Side-chain replacements in a nanobody modelled against a Pseudomonas carbohydrate binding domain

The target is a carbohydrate binding domain-containing protein from Pseudomonas aeruginosa, and the sequence used may represent just one domain of it.

Target sequence: EICACLVGSEMCIRDRALEAYQRRYAGTGASTSLLGNLEAGRTYAFSADVRVGDGRGSQAMTYAYLYLESQGRPGEYLPLGYKVVENGRWASLRGQVQLPKGPIKRAELMILSGNQQESMFIDNVQLLQK

The binder is a 125-residue nanobody (VHH).

Starting sequence: QVQLVESGGGSVQAGGSLRLSCAASGTTSRIIITGWFRQAPGKEREGVAALYRLGGYGYYADSVKGRFTVSLDNAKNTVYLQMNSLKPEDTALYYCAAPVAPSSDWLGQEYYDYWGQGTQVTVSA

Backbone model:
């Protein structure tokens, strides 16, 4: 398990896709590189615990995707799921992705909120090979 | 390549309604967010609404909340902007847009890469 924090956010990646590299977003999400941690052609199950705000705000959309560049292909965004969450309450965000075959040149996991006014908190991030 | 085409603009009296359409073609399987923007003469283009296509979740600028609604007809690959209770200040050229990379700022035009040509909405007092 690898845990990383952004301003008001916390993200942990469970180690079956070996390493995560934290990238900061101001208050609305997180991203990290997974290059070297993913096998082309494989299917991965994604999950994360997410929370937006402190309980006084409105519902927020949360969503995740994997940005992937493979050799010989333009970059593509592979959705990993979405969930509308109640303000201030933890919820599970889940999904699956099958990776294209061919050498991976860039891989970024991104977990985002559509609520730009409130901090997003992220924990227990897993991307597990199936 | 993604192409976006807006339609449904026109003239209406204040208090009226219009529905704009954004038809997408090309490699549309990668579109996960569609944004609506508007530009009045002499003003900067501003975000109005955005739709997360997989869940149908809409996000709105404060100035249009409660009056505008986004929706998706997945079979037609078309996103709609339903505009109710229109005001003269809603007069603008309306664009739909889609990003290559989604961001947490769904109303920020700098995060959008594909743009339609625009459809004019005019609201008379």
């Amino acid at each position: 398990e690898i845990c990383a924090c952004l301003v008001g956010s916390e993200m942990c990646i469970r180690d079956r896709a070996l390493e995560a590299y934290q990238r900061r977003y101001a208050g609305t999400g997180a991203s990290t590189s997974l290059l070297g941690n993913l096998e082309a052609g494989r299917t991965y199950a994604f999950s994360a615990d997410v929370r937006v705000g402190d309980g006084r705000g409105s519902q927020a959309m949360t969503y995740a995707y994997l940005y992937l560049e493979s050799q010989g292909r333009p970059g593509e965004y592979l959705p990993l799921g979405y969930k509308v969450v109640e303000n201030g309450r933890w919820a599970s965000l889940r999904g699956q992705v099958q990776l294209p075959k061919g050498p991976i040149k860039r891989a970024e996991l991104m977990i985002l909120s559509g609520n730009q006014q409130e901090s997003m908190f992220i924990d227990n991030v897993q991307l597990l090979q199936k | 390549q993604v192409q976006l085409v807006e339609s449904g603009g026109g003239s209406v009296q204040a208090g009226g309604s219009l529905r704009l359409s954004c038809a997408a073609s090309g490699t549309t399987s990668r579109i996960i967010i569609t944004g609506w923007f508007r530009q009045a003469p002499g003003k900067e283009r501003e975000g109005v609404a955005a739709l997360y296509r997989l869940g149908g979740y809409g996000y709105y600028a404060d100035s249009v909340k409660g009056r505008f609604t986004v929706s998706l007809d997945n079979a037609k690959n078309t996103v709609y902007l339903q505009m109710n209770s229109l005001k003269p200040e809603d007069t603008a050229l309306y664009y739909c847009a889609a990003p290559v990379a989604p961001s947490s700022d769904w109303l920020g035009q700098e995060y959008y890469d594909y743009w339609g040509q625009g459809t004019q909405v005019t609201v008379s007092a």

The site considered here lies mostly on target strands, which contribute the aromatic Tyr63, Tyr65, Tyr77 and Tyr82 and the nonpolar Ala60, Met61, Pro79, Val84, Met110 and Leu112, along with Ser113. Target loops add Thr28, Gln59, Gly114, Asn115 and Gln116. Residues are numbered sequentially along each chain, without an antibody numbering scheme.

All structures and outcomes below are computed predictions of binding, not measurements. Each variant is made from the best design so far and compared with it. The first reference is the starting design, which has no reliable predicted placement on the target.

1. The replacements G55V in CDR2 and V100I in CDR3 give a variant that ranks worse than the starting design. Both add nonpolar bulk, and the first also restricts a flexible glycine backbone. Neither design settles on the target in a dependable way, so contacts cannot explain the decline, and the starting design is kept.

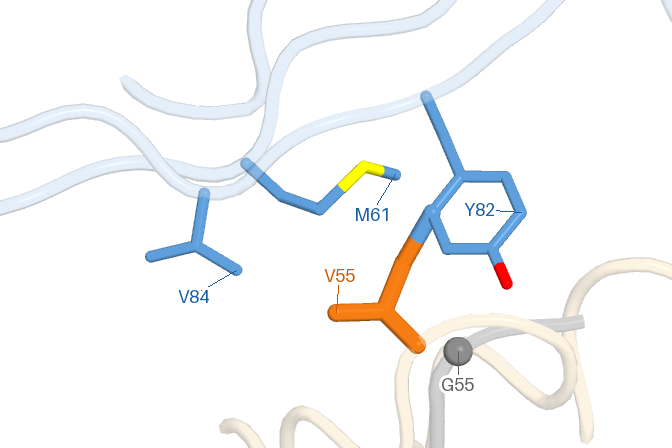
G55V near target Met61, Tyr82 and Val84, with the old side chain in gray, the new one in orange and target residues in blue, as in all close-ups. Each close-up shows one of several predicted models, with close polar atoms joined by dashes; only those that persist from model to model count as bonds in the text.

2. With R30Y in CDR1 and D105S in CDR3, the variant ranks worse. It trades a positive charge for an aromatic ring and a negative charge for a small hydroxyl group. Its placement is as uncertain as before, leaving no interface from which to read a cause. Neither replacement is retained.

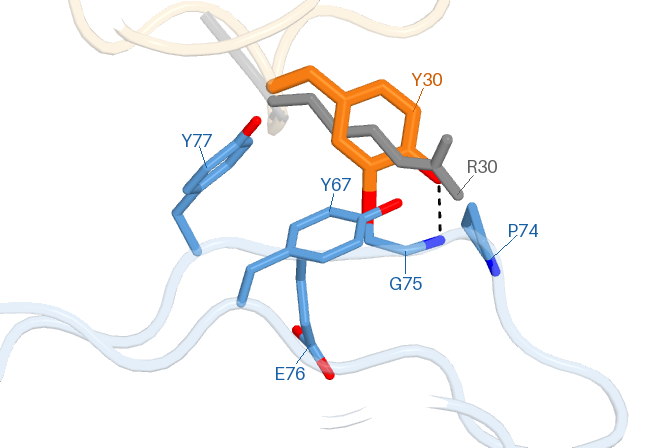
R30Y near target Tyr67, Pro74, Glu76 and Tyr77, with the old binder laid onto the new pose.

3. Combining Y52D in CDR2 with S104F in CDR3 leaves the ranking about the same. One loop loses an aromatic ring and the other gains one, but there is still no trustworthy pose. A tie between two unplaced designs says little about what either position tolerates, and the starting design remains the reference.

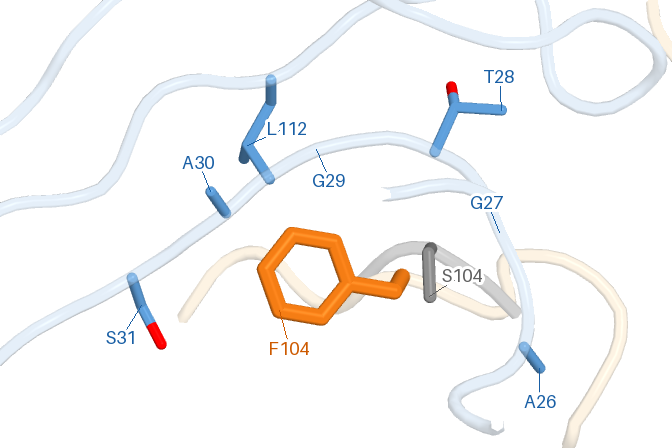
S104F near target Thr28, Ala30, Ser31 and Leu112, with the old binder laid onto the new pose.

4. The variant carrying G58A in CDR2 and D113N in CDR3 ranks far better. The nanobody now takes up a well-defined position on the target, yet neither its Ala58 nor its Asn113 makes a lasting contact there, so the effect is presumably indirect. Alanine allows fewer backbone conformations than glycine and may steady the stretch between binder Tyr57 and Tyr59, while asparagine removes a negative charge with little change in shape. Their contributions cannot be separated, and both are carried forward.

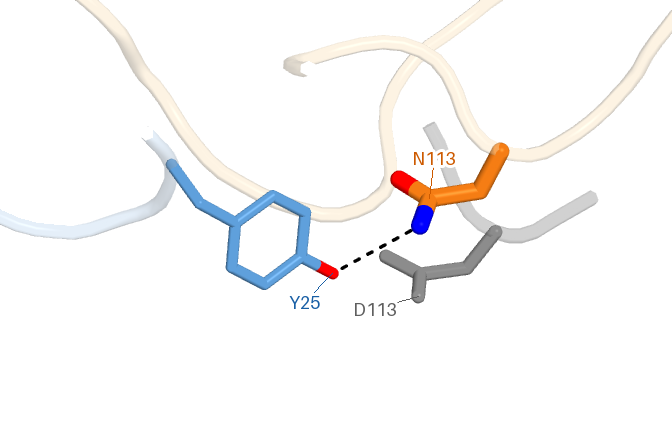
D113N, shown with target Tyr25.

5. On its own, L54R in CDR2 ranks better. Binder Leu54 rests against target Tyr82, whereas Arg54 lies against both Tyr82 and Pro79. The long arginine side chain has a nonpolar stem that can run along ring surfaces while its charged tip stays accessible to water. The gain may reflect this wider packing in the present design, as no salt bridge appears. Arg54 joins the best design so far.

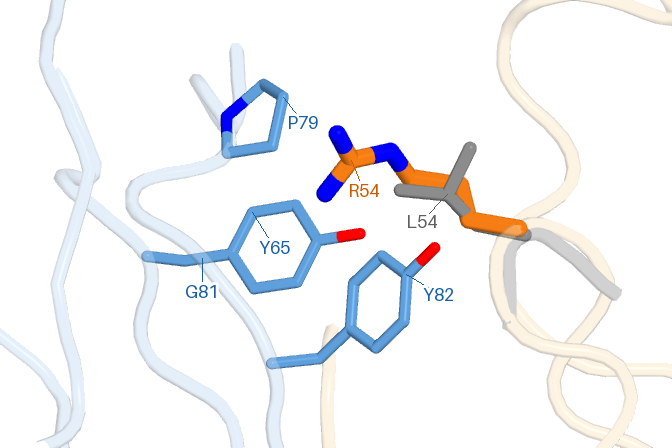
L54R among target Tyr65, Pro79, Gly81 and Tyr82.

6. Introducing I32W in CDR1 together with Y59S in CDR2 makes the design rank far worse, and its placement becomes unreliable. Before the change, binder Ile32 packs against target Tyr65. Binder Tyr59 hydrogen-bonds to the backbone of target Met61 and lies against Met61, Gly114 and Asn115. Serine keeps a hydroxyl but lacks the reach and flat surface of tyrosine, and tryptophan may be too large for the space beside target Tyr65. Either could account for the loss, and both are dropped.

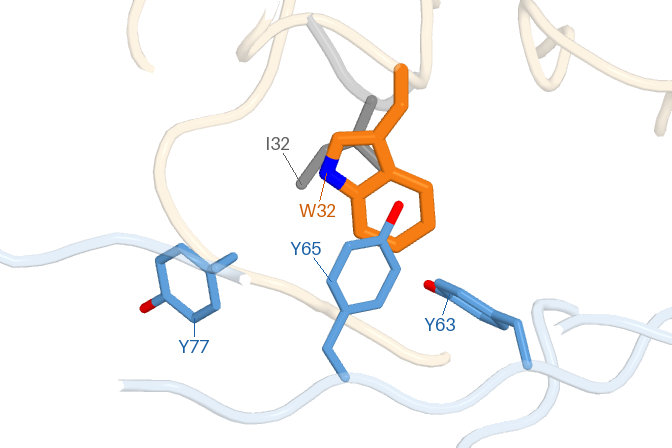
I32W near target Tyr63, Tyr65 and Tyr77, with the variant laid onto the earlier design's pose.

7. The pair Y59N in CDR2 and W106N in CDR3 ranks far worse, with no dependable pose remaining. In the best design so far, binder Trp106 covers target Met61, Tyr63 and Gly114 and hydrogen-bonds to Tyr63, while binder Tyr59 also meets Met61 and Gly114. Asparagine can form hydrogen bonds but offers little surface for packing. Removing both rings probably uncovers this shared patch, although the share due to each is unknown. The variant is set aside.

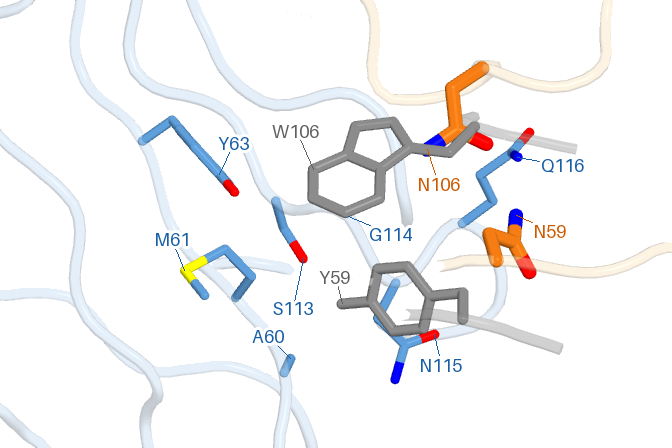
Y59N and W106N near target Met61, Tyr63, Gly114 and Asn115.

8. When I32M in CDR1 accompanies S104K in CDR3, the variant ranks far worse and can no longer be placed with confidence. Binder Ser104 sits against target Thr28 and hydrogen-bonds to it, and its backbone pairs with that of target Gln116. A long, charged lysine may fit poorly in such close quarters. Methionine is nonpolar like binder Ile32, but it is unbranched and more flexible, and may pack less firmly on target Tyr65. The cause is not isolated, and neither change is kept.

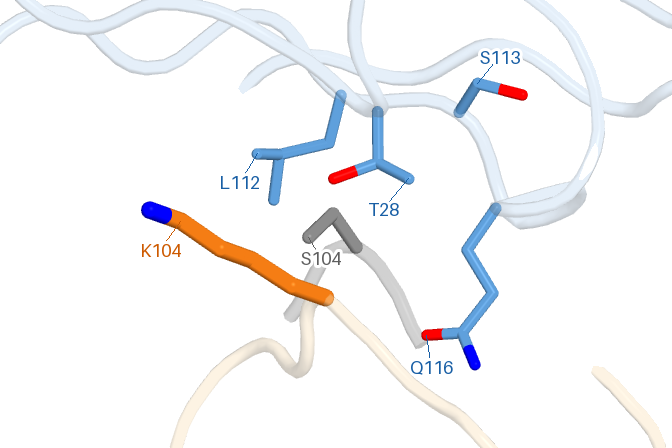
S104K near target Thr28, Leu112, Ser113 and Gln116.

9. The single replacement S104P in CDR3 ranks far worse. The well-defined pose disappears, this time through binder position 104 alone. Proline has no side-chain group that could hydrogen-bond to target Thr28. It also lacks a backbone NH and constrains the loop, which could disturb the approach to target Gln116 and the neighboring binder residues. The result suggests that this position needs a polar group, a less restricted backbone, or both. Ser104 stays.

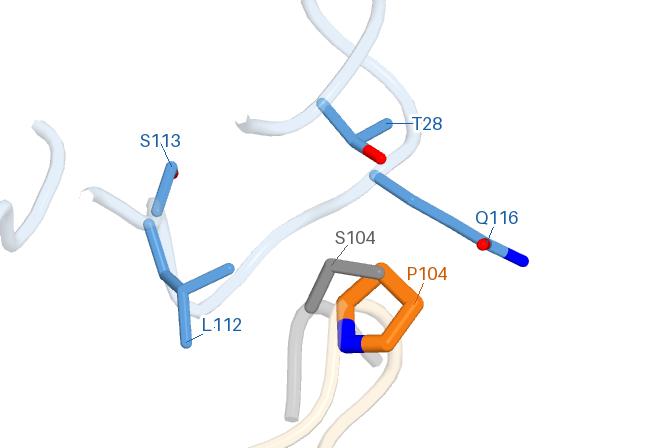
S104P near target Thr28, Leu112, Ser113 and Gln116, with the variant laid onto the earlier design's pose.

10. A variant with I33M in CDR1 and V100Q in CDR3 ranks far worse and loses its settled position. Binder Ile33 only grazes target Tyr63, and binder Val100 only grazes target Tyr77, so the direct contacts hardly explain so large a drop. Both original residues are compact, branched and nonpolar, and one or both may support the shape of the binding loops. They are left in place.

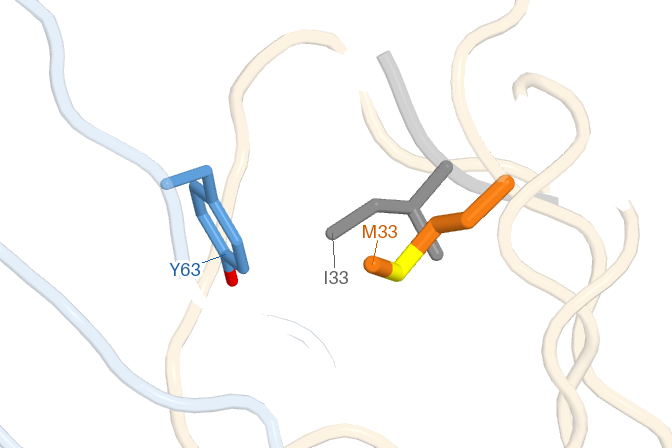
I33M, shown with target Tyr63.

11. With W106L in CDR3 as its only change, the variant ranks far worse, and the model finds no convincing pose. Leucine preserves the nonpolar character of binder Trp106, but cannot reproduce its hydrogen bond to target Tyr63 or its broad, flat surface across Met61, Tyr63 and Gly114. Since asparagine here is also part of a much poorer variant, the likely requirement is the large ring, perhaps with its hydrogen bond, beyond simple polarity or hydrophobicity. Trp106 is retained.

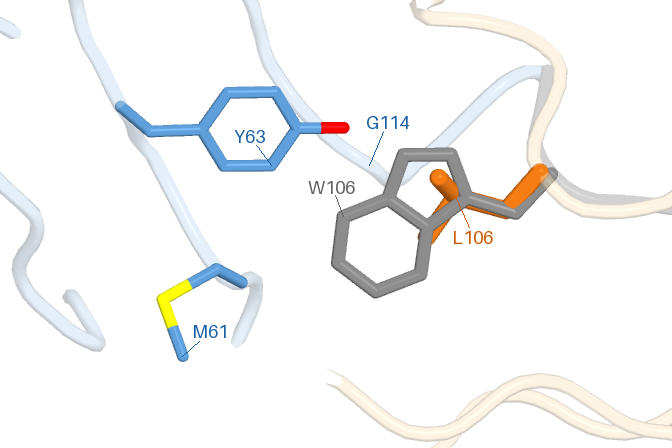
W106L near target Met61, Tyr63 and Gly114.

12. Together, P99L and S104N in CDR3 rank better. Binder position 99 makes no persistent target contact as either proline or leucine. Binder Asn104 keeps the packing and hydrogen bonding that serine has with target Thr28, but the backbone hydrogen bond to target Gln116 is gone, so that bond appears dispensable. Elsewhere, binder Ile32 gains packing on target Tyr77, and binder Tyr52 on target Tyr65. A small rearrangement of CDR3 may seat the nanobody more closely on these tyrosines, though neither replacement can be credited alone. Both enter the best design so far.

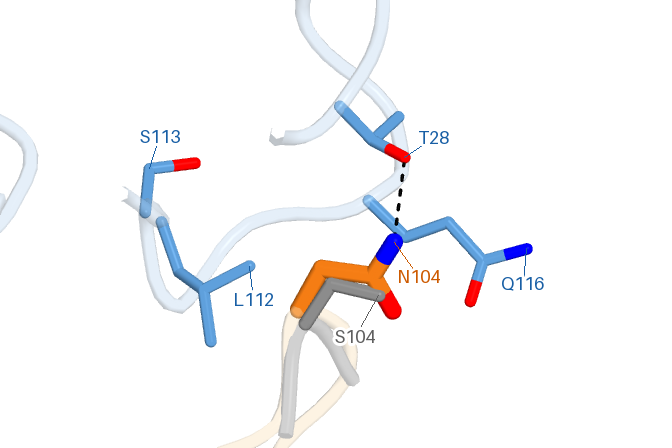
S104N near target Thr28, Leu112, Ser113 and Gln116.

13. The replacement G55N in CDR2 ranks far worse, leaving the placement uncertain. Binder Gly55 makes only glancing contact with target Tyr82, so little direct interaction is at stake. More plausibly, the loop needs the backbone freedom of glycine, or there is no room for a side chain. Either reading is consistent with the poorer ranking of the earlier variant containing Val55, although that one has a second change and no reliable pose. Gly55 is kept.

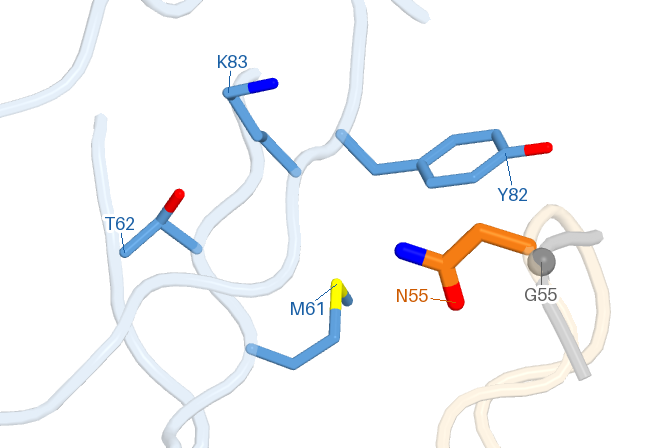
G55N near target Met61, Thr62, Tyr82 and Lys83, with the variant laid onto the earlier design's pose.

14. Pairing Y57F in CDR2 with D105Q in CDR3 produces no appreciable change in rank. Binder Phe57 gives up the hydrogen bond that tyrosine makes to the backbone of target Gln59, but still packs on target Met61 and Val84 and adds Ala60. Binder Gln105 rests on target Gln116, as aspartate does, and also hydrogen-bonds to it. The changes may each be minor, or they may offset one another. The best design so far keeps Tyr57 and Asp105.

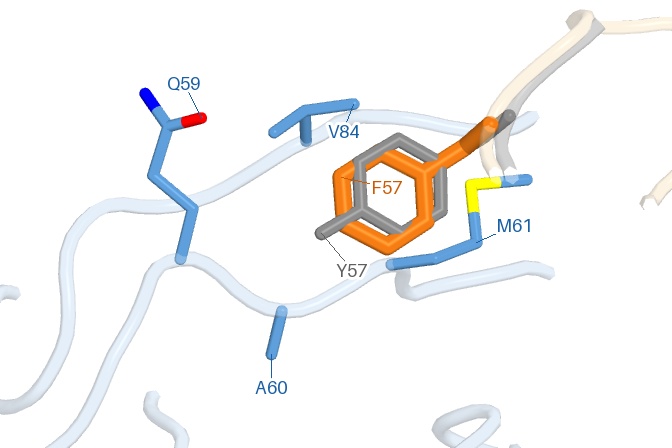
Y57F among target Gln59, Ala60, Met61 and Val84.

15. The replacement R54L, which restores the original CDR2 leucine, ranks about the same. In this background binder Leu54 reaches both target Pro79 and Tyr82, just as arginine does, and binder Asp105 gains a hydrogen bond to target Gln116. The earlier advantage of arginine therefore seems to depend on the rest of the design. Covering these two target residues probably matters more than carrying a positive charge. With no clear gain from reverting, Arg54 remains.

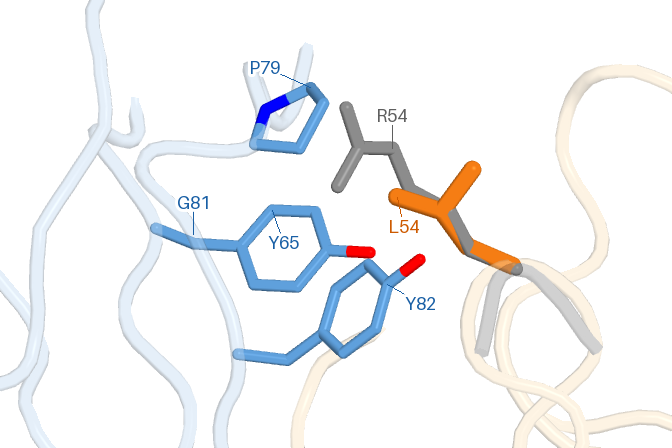
R54L among target Tyr65, Pro79, Gly81 and Tyr82.

16. With I32N in CDR1 and Y57F in CDR2, the variant ranks worse. Binder Asn32 still touches target Tyr65 and now hydrogen-bonds to it, but loses the packing of isoleucine on target Tyr77. Binder Phe57 lies against target Gln59, Ala60, Met61 and Val84, without the hydrogen bond to the Gln59 backbone. Elsewhere, binder Tyr52 stops packing on target Tyr65, and binder Arg54 leaves target Tyr82 and hydrogen-bonds to Tyr65. Binder Asp105 also gains a hydrogen bond to target Gln116. The added polar contacts apparently fail to make up for lost packing on the tyrosines. Because Phe57 also occurs in a variant of unchanged rank, I32N is the likelier cause, but it is not tested alone. Neither replacement is adopted.

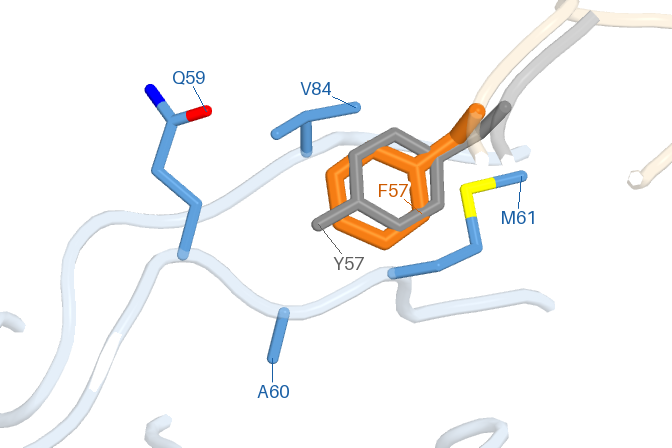
Y57F, in the variant that also carries I32N, among target Gln59, Ala60, Met61 and Val84.

The best design overall is variant 12, which carries L54R, G58A, P99L, S104N and D113N. It ranks far better than the starting design and has a confidently predicted interface.

Final sequence: QVQLVESGGGSVQAGGSLRLSCAASGTTSRIIITGWFRQAPGKEREGVAALYRRGGYAYYADSVKGRFTVSLDNAKNTVYLQMNSLKPEDTALYYCAALVAPSNDWLGQEYYNYWGQGTQVTVSA

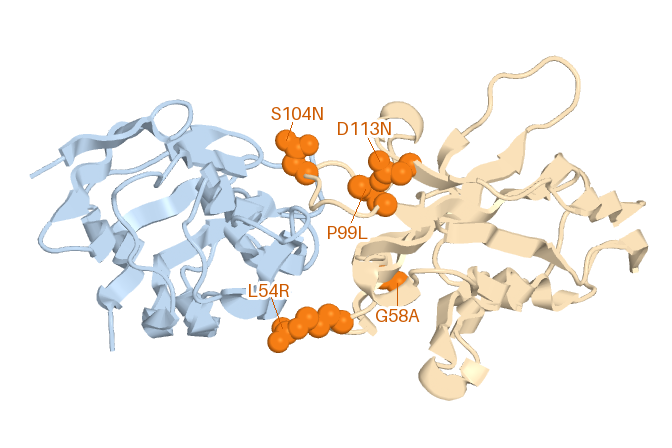
The final complex, with the target in pale blue, the binder in pale orange and side chains that differ from the start as orange spheres.

For this target, the predictions favor a binder that covers the exposed tyrosines and Met61 with aromatic and nonpolar side chains. The clearest preference is for tryptophan at binder position 106, spanning target Met61, Tyr63 and Gly114. In CDR2, binder Tyr52 packs on target Met61, Tyr63, Tyr65 and Tyr82 and hydrogen-bonds to Tyr65, while binder Tyr57 and Tyr59 combine ring packing with hydrogen bonds to the target backbone. Phenylalanine may serve at position 57. In CDR3, binder Pro102 lies among target Tyr63, Tyr65, Tyr77, Met110 and Leu112, flanked by binder Ala101 on Tyr77 and the binder Ser103 backbone bonded to Tyr63, though these three positions are never varied.

Around this core, the predictions favor isoleucine at binder position 32 against target Tyr65 and Tyr77, and arginine or leucine at 54 against target Pro79 and Tyr82. A small polar residue suits position 104 beside target Thr28, and aspartate or glutamine appears acceptable at 105 beside target Gln116. Binder Ala58 with Asn113, and Leu99 with Asn104, are best kept as the pairs in which they appear.

The predictions argue most directly against leucine at binder position 106, proline at 104 and replacing Gly55. With less certainty, since the changes come in pairs, they also disfavor shrinking binder Tyr59, placing lysine at 104, altering Ile32, Ile33 or Val100, and giving up packing on the target's tyrosines in exchange for extra hydrogen bonds.